Designing a minibinder against a halobacterial winged helix-turn-helix domain

The binder covers a surface made of two short helical stretches, the loop between them and a neighbouring strand, where exposed hydrophobic side chains lie among charged ones. This surface belongs to the target, a winged helix-turn-helix domain-containing protein from Halobacteria. All structures and binding outcomes here come from computation, and none has been measured.

Target sequence: MTATQTDIHLSPTDEAILDEIDAHGRATTTLIARVIDKNEQHVRDRVKRLVEHGVLMTVAPHLYDRPEAARDYLPADEFDD

Starting binder, 93 residues: PSLEEIKKILKRKIFSAFSGRGSAARLKAVKKEVEKYLPPELRAEGEKAFENGINLLENAPPSPEVDIQANDAAVKIIEIVEKAVDILKALQN

Folding the sequences together gives this model.
């Protein structure tokens, strides 16, 4: 069991955010919020929690992706693991 | 499909065209679809926004900085689609 599943619940907004990233790859919270028709601050708050729990990671300022996908995008020394 | 549904479809196509799975060719195809819905007052703004996005995707190798620029370009085109749909909804009334 991963700590990410135990430490947060995935709201419908969380699932929509993850679905968009899974379908299209890395994105800013501004673009995601516009596409899923949700308040941008709400999306930023949800993404912050997803990052804190290891579900997403920051790949550049304001740009987010799944950790597994980010390894192909960033140099290996950007990951502690 | 309703204008609201068309808006949602177009917004996701724009996102996809600028994403890591997208391309300038995809964005050119999306431009043709969006043009069907652009009122005259938005055509110049739309042409400029798509030209900027297409040039970015054709000329810049992938990087985090380019991806941020691509996301910004996508947001601008999405804003134009939102405006276009608002105008079209007003004309339906």
């Amino acid at each position: 069991m991963t700590a990410t599943q135990t430490d947060i619940h995935l709201s419908p907004t969380d699932e929509a955010i993850l679905d968009e990233i899974d379908a299209h790859g890395r994105a800013t919270t501004t673009l995601i919020a516009r596409v899923i028709d949700k308040n941008e601050q709400h999306v930023r708050d949800r993404v912050k929690r997803l990052v804190e729990h290891g579900v997403l990671m920051t790949v550049a300022p304001h740009l987010y992706d799944r950790p597994e996908a980010a390894r192909d995008y960033l140099p290996a020394d950007e990951f502690d693991d | 499909p309703s204008l609201e549904e068309i808006k949602k479809i177009l917004k996701r196509k724009i996102f996809s065209a600028f994403s890591g799975r997208g391309s300038a060719a995809r964005l050119k195809a999306v431009k043709k679809e969006v043009e069907k819905y652009l009122p005259p007052e938005l055509r110049a703004e739309g042409e400029k926004a798509f030209e900027n996005g297409i040039n970015l995707l054709e000329n810049a190798p992938p990087s985090p900085e380019v991806d941020i620029q691509a996301n910004d370009a996508a947001v601008k085109i999405i804003e134009i689609v939102e405006k276009a749909v608002d105008i079209l909804k007003a004309l339906q009334n």

At the start, the binder's helices 1 and 4 meet the target around its Leu31, with charged contacts to the target's Glu20, Arg26, Arg34 and Asp37. Mutations always refer to the binder. Each variant is made from, and compared with, the best design so far, called the parent.

1. Problem: What do A74M and E82S, both in helix 4, do to the complex? Solution: They are predicted to destabilize it. Met74 touches only the target's Leu31, as alanine did, while Ser82 gives up glutamate's salt bridge to the target's Arg34. That loss may matter, but the mutations are not tested separately. The parent stays.

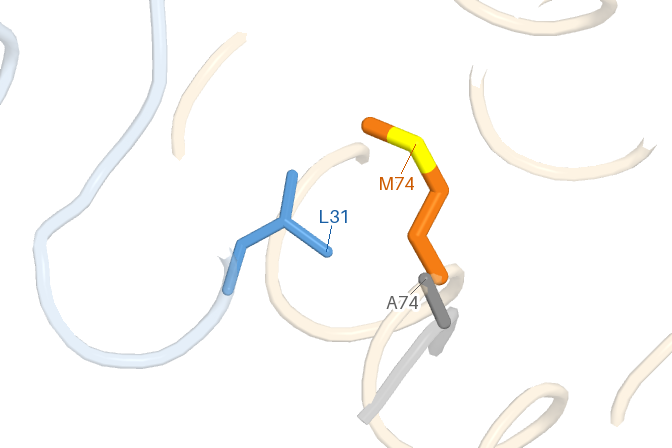
A74M beside the target's Leu31, with the old side chain gray, the new one orange and target residues blue. These views use one predicted model apiece and draw its polar contacts as dashes; only those that persist from model to model count as bonds in the text.

2. Problem: How does helix 4 respond to I68K with A74L? Solution: This variant is expected to be a weaker binder and is dropped. Ile68 only grazed the target's Ala60, Pro61 and Leu63, whereas lysine rests against its His62. Leu74 finds no partner beyond the target's Leu31, so extra bulk again seems to buy little.

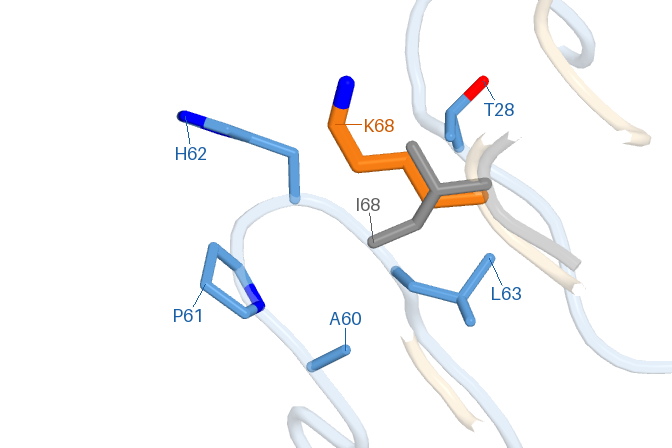
I68K near the target's Ala60, Pro61, His62 and Leu63.

3. Problem: What follows from F15V in helix 1 and N71H in helix 4? Solution: The pair is predicted to impair binding. The short valine cannot reach the target's Glu20 and Ala27, which Phe15 covered. His71 keeps asparagine's hydrogen bond to the backbone of the target's Thr28 but loses the bond to its side chain. Either loss could be responsible, and the parent is retained.

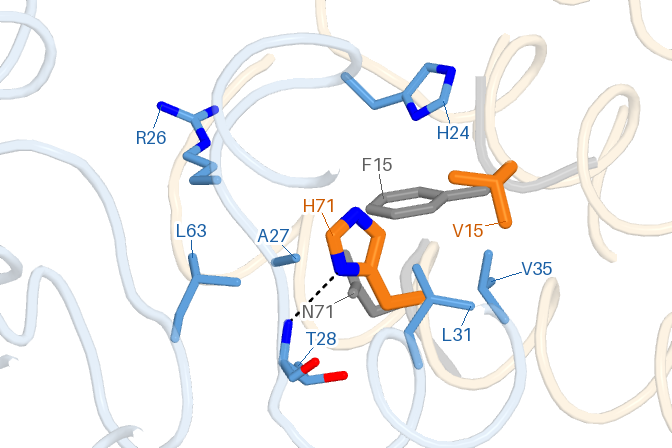
N71H and F15V with the target's His24, Ala27, Thr28, Leu31 and Val35.

4. Problem: What about F15L together with E79R in helix 4? Solution: The combination is computed to be unfavorable and is discarded. Leu15 still meets the target's His24 and Leu31 but lets go of its Glu20, Ala27 and Val35. Arg79 replaces a salt bridge to the target's Arg34 with a like charge, which probably repels it.

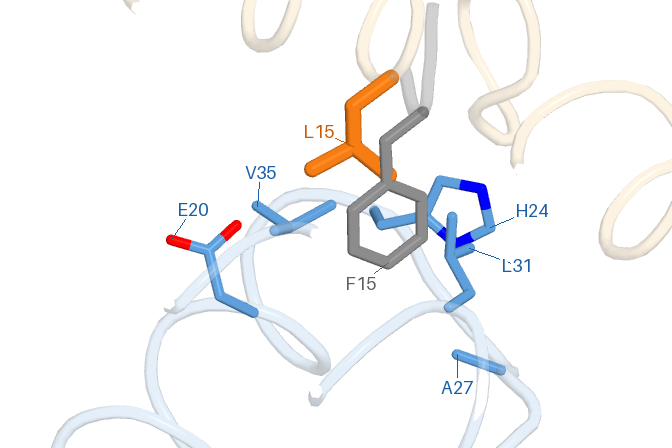
F15L among the target's Glu20, His24, Ala27, Leu31 and Val35.

5. Problem: How does F15M fare by itself? Solution: It is predicted to improve binding and becomes the parent. Methionine lies against the target's His24, Leu31 and Val35, without phenylalanine's contacts to Glu20 and Ala27. Valine reached the same residues, so the contacts alone do not explain the gain. A long, flexible side chain may simply fit this patch more comfortably.

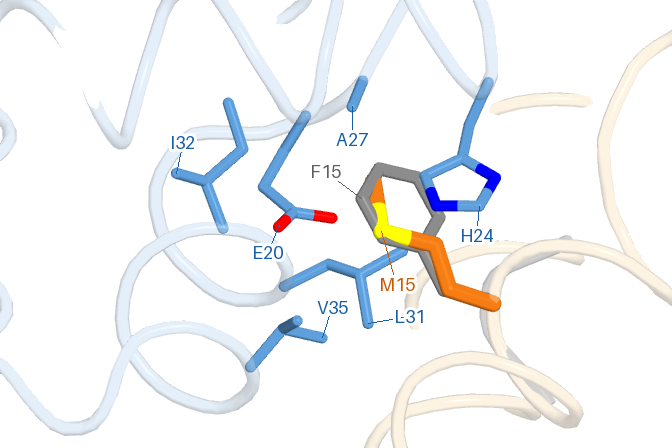
F15M among the target's Glu20, His24, Ala27, Leu31 and Val35.

6. Problem: What is the effect of N52D in helix 3 and K89E in helix 4? Solution: Together they are predicted to stabilize the complex, and both are carried forward. Neither position has a lasting contact with the target before or after. The binder becomes more negative, but the interface offers no direct explanation.

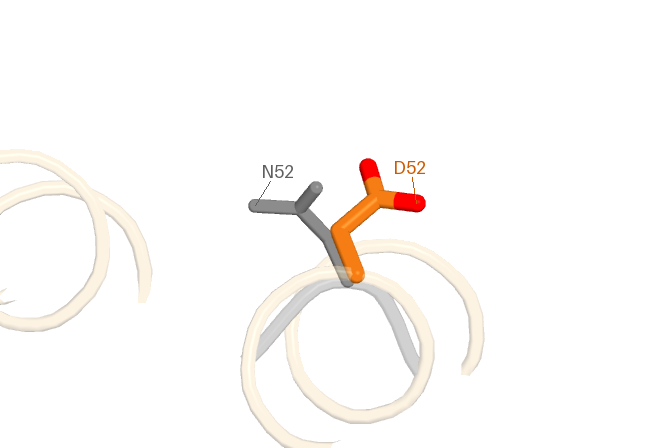
N52D, with no target residue close enough to draw.

7. Problem: What happens with F18L in helix 1 and E79D in helix 4? Solution: The variant is expected to be a stronger binder and takes over as parent. Asp79 keeps the salt bridge to the target's Arg34 without glutamate's packing, and position 18 remains out of contact. The binder's Gly20 gains a backbone hydrogen bond with the target's His24, and its Ile68 settles on the target's Leu63. These adjustments may explain the gain, which cannot be assigned to either mutation.

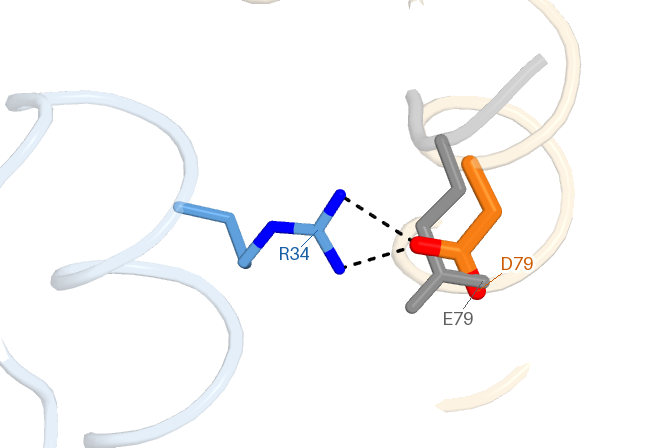
E79D beside the target's Arg34.

8. Problem: What does I78Y do in helix 4? Solution: It is predicted to destabilize the complex greatly, so isoleucine stays. Ile78 leaned on the target's Arg34, and tyrosine also reaches its Leu31 and Val35. However, the binder's Ser63, Pro64 and Asp67 lose contacts with the target's Tyr73. The ring may wedge the helix out of position, showing how a local gain can cost contacts far away.

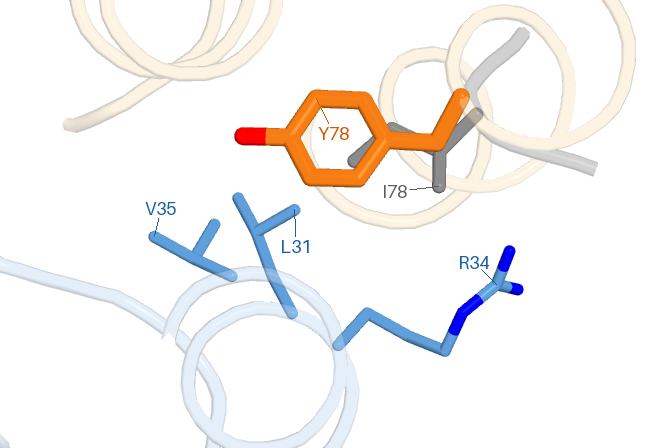
I78Y against the target's Leu31, Arg34 and Val35.

9. Problem: How do I78D and S63F, in the loop before helix 4, work together? Solution: They are computed to be highly unfavorable, and neither is kept. Phe63 trades a backbone hydrogen bond to the target's Tyr73 for packing on its Arg26, Val59, Tyr73 and Leu74. Asp78 swaps packing on the target's Arg34 for a salt bridge. Meanwhile, the binder's Lys11 loses its bridge to the target's Asp37, and its Pro64 and Asp67 lose contacts with Tyr73. The new interactions apparently fail to compensate.

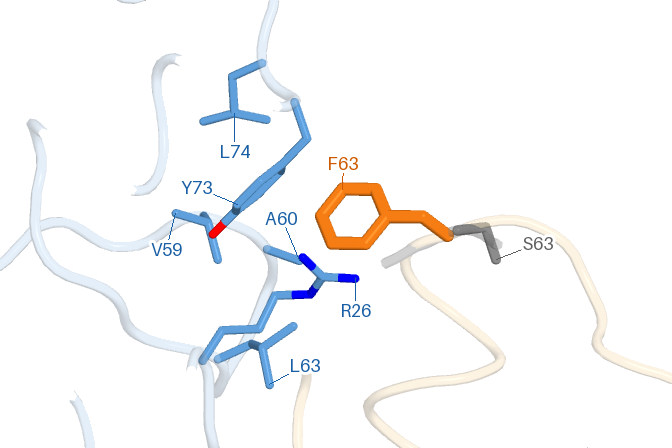
S63F near the target's Arg26, Val59, Tyr73 and Leu74.

10. Problem: Does E4Q in helix 1 alter binding? Solution: Predicted binding is essentially unchanged, and the parent stands. Glu4 lay near the like charge of the target's Asp37, while glutamine has no steady partner. Any repulsion at this edge seems minor.

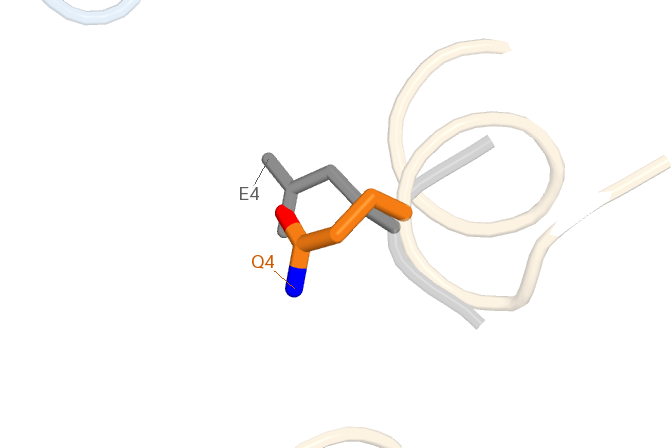
E4Q, with no target residue within drawing range.

11. Problem: What comes of R43K in helix 3? Solution: The mutation is computed to be about neutral and is not adopted. It preserves the charge at a position away from the target. The binder's Ser63 loses its backbone hydrogen bond to the target's Tyr73 at no evident cost.

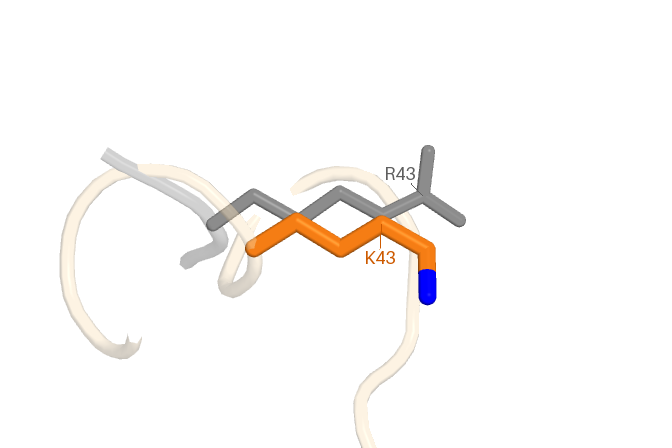
R43K, with no target residue near enough to show.

12. Problem: What results from R21Y, in the loop after helix 1, and D67W in helix 4? Solution: They are predicted to improve binding, and both enter the parent. Tyr21 replaces arginine's hydrogen bonds to the backbone of the target's Asp22 and Ala23 with packing across its Ala23, His24 and Gly25, keeping the backbone bond to His24. Trp67 gives up a salt bridge to the target's Arg26 and a hydrogen bond to its Tyr73, but packs on both and adds Leu63. Broad rings plausibly cover these surfaces better, though their separate shares are unknown.

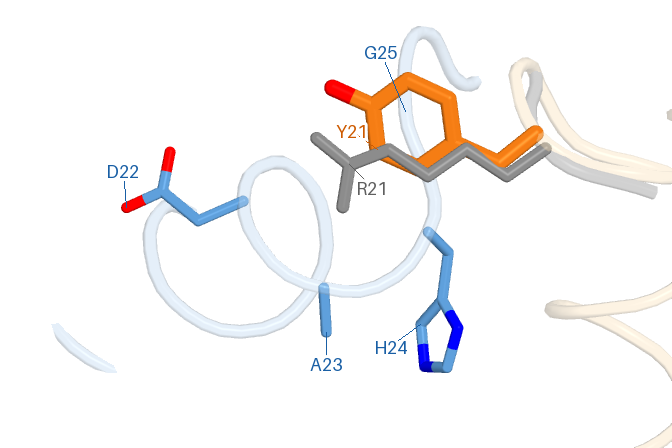
R21Y along the target's Asp22, Ala23, His24 and Gly25.

13. Problem: Does P40E in helix 3 make a difference? Solution: The variant is expected to bind about as well as the parent, which is kept. Neither proline nor glutamate engages the target, so added negative charge is evidently no general recipe.

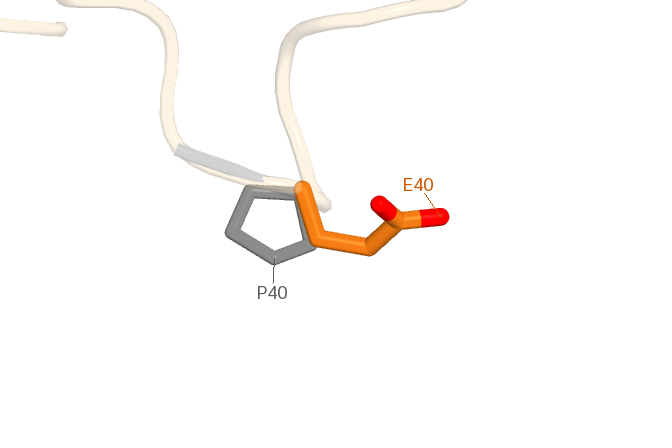
P40E, with no target residue close enough to draw.

14. Problem: How does the binder fare with K8R in helix 1 and N71F in helix 4? Solution: The pair is predicted to impair binding severely and is rejected. Lys8 only brushed the target's Asp37, and arginine has no steady contact. Phe71 extends packing to the target's Arg26 and Leu63 but cannot hydrogen bond to its Thr28. The binder's Gly20 and Tyr21 also lose their backbone bonds to the target. As with histidine, a larger side chain seems a poor substitute for asparagine's polar fit.

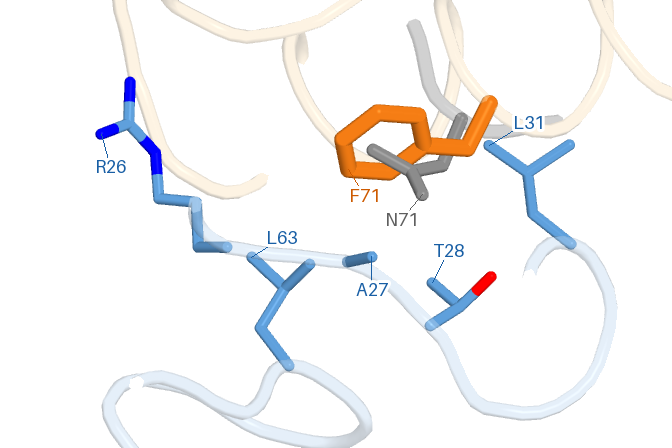
N71F among the target's Arg26, Ala27, Thr28, Leu31 and Leu63.

15. Problem: What does Y21K do alone? Solution: It is expected to make a far weaker binder, so tyrosine remains. The binder shifts on the target, and lysine merely grazes the target's Phe79. Packing on the target's Ala23, His24 and Gly25 disappears, along with the backbone bonds from the binder's Gly20 and Tyr21. The ring appears to hold this loop in place.

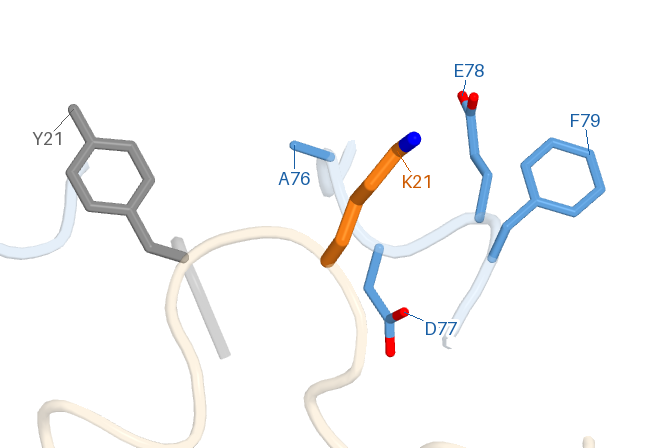
Y21K near the target's Ala76, Asp77, Glu78 and Phe79, with the old binder superimposed on the new pose.

16. Problem: What is the result of R12M in helix 1 with W67E? Solution: The variant is computed to be unfavorable and is set aside. Met12 loses arginine's salt bridge to the target's Glu20 and most of its contact with Val35. Glu67 forms a bridge to the target's Arg26 but leaves its Tyr73. Backbone bonds from the binder's loop to the target's His24 vanish too, so the new bridge seems insufficient to offset the losses.

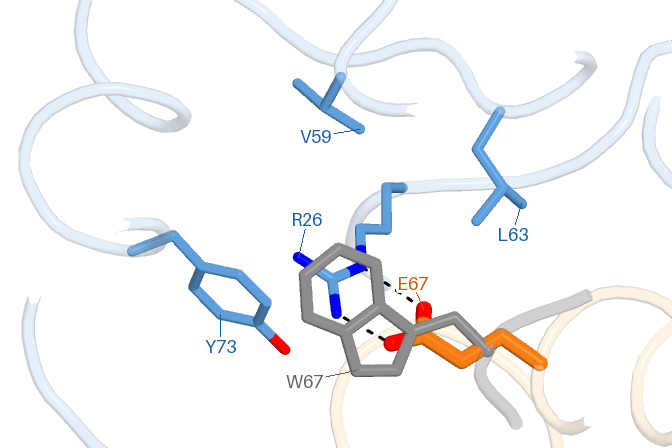
W67E near the target's Arg26, Val59, Leu63 and Tyr73.

17. Problem: And R12N combined with V75L in helix 4? Solution: These mutations are predicted to destabilize the complex, leaving the parent in place. Asn12 hydrogen bonds to the target's His24 but abandons its Glu20 and Val35. Leu75 keeps valine's contacts with the target's Thr30 and Leu31 and adds Arg34. Losing Arg12 is a plausible cause, although it is never tested alone.

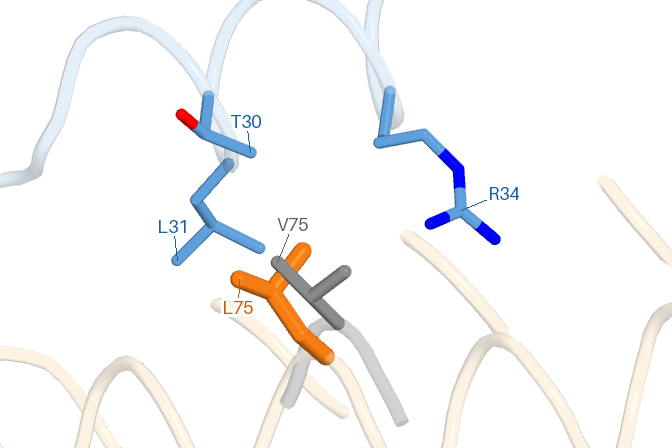
V75L beside the target's Thr30, Leu31 and Arg34.

18. Problem: How does Y21G compare with the parent? Solution: It is predicted to impair binding sharply and is not retained. Glycine has no side chain to lay across the target's Ala23, His24 and Gly25, and it scarcely reaches Arg26. The binder's Gly20 also loses its backbone bond to the target's Arg26. Like lysine, glycine suggests that this loop depends on the ring's support.

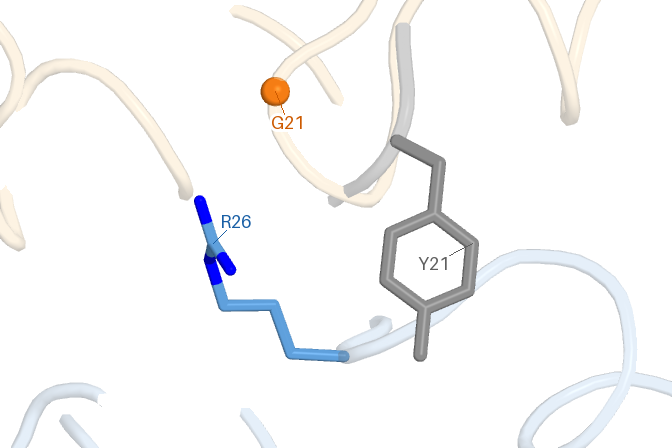
Y21G near the target's Arg26, with the old binder superimposed on the new pose.

19. Problem: What do A74F and E82Q do in helix 4? Solution: The variant is expected to be a much weaker binder, and the parent holds. Phe74 hardly meets the target's Leu31, where alanine packed, and Gln82 loses the salt bridge to its Arg34. The binder moves, pulling its Arg12 and Met15 off the target's Glu20. The ring may be too large for the space, though the lost charge could contribute.

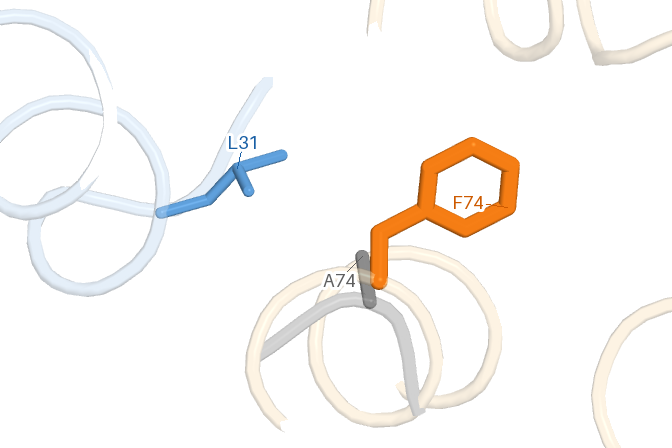
A74F beside the target's Leu31.

The best design overall is variant 12, which carries F15M, F18L, R21Y, N52D, D67W, E79D and K89E. It is expected to be a far stronger binder than the starting design, and its interface is predicted with confidence.

Final binder: PSLEEIKKILKRKIMSALSGYGSAARLKAVKKEVEKYLPPELRAEGEKAFEDGINLLENAPPSPEVWIQANDAAVKIIDIVEKAVDILEALQN

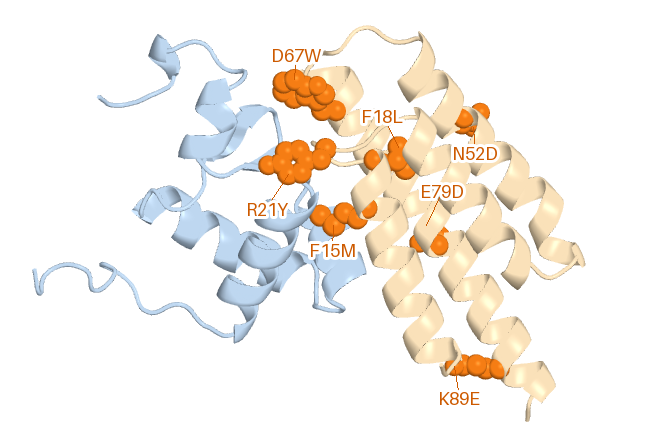
The final complex, with the target pale blue, the binder pale orange and side chains that differ from the start shown as orange spheres.

At the centre of this surface, the predictions favor a close fit around the target's Leu31. The binder supplies flexible Met15, which in the final model also covers the target's Glu20, His24 and Val35, together with small Ala74 and compact Val75. Its Asn71 provides hydrogen bonds to the target's Thr28, and its Ile78 rests on Arg34. On the flanks, aromatic rings are favored: Tyr21 over the target's Ala23 to Gly25, supporting the backbone bonds of binder Gly20, and Trp67 against the target's Arg26, Leu63 and Tyr73. The favored charges are complementary, with binder Lys11 and Arg12 facing the target's Asp37 and Glu20, and binder Asp79 and Glu82 facing its Arg34.

The predictions most directly disfavor lysine or glycine at binder position 21 and tyrosine at 78. Paired mutations also argue, less conclusively, against enlarging positions 71 and 74, removing the charges at 12 and 82, or placing a positive charge at 79. Extra contact at one position is favored only when the rest of the interface stays well seated.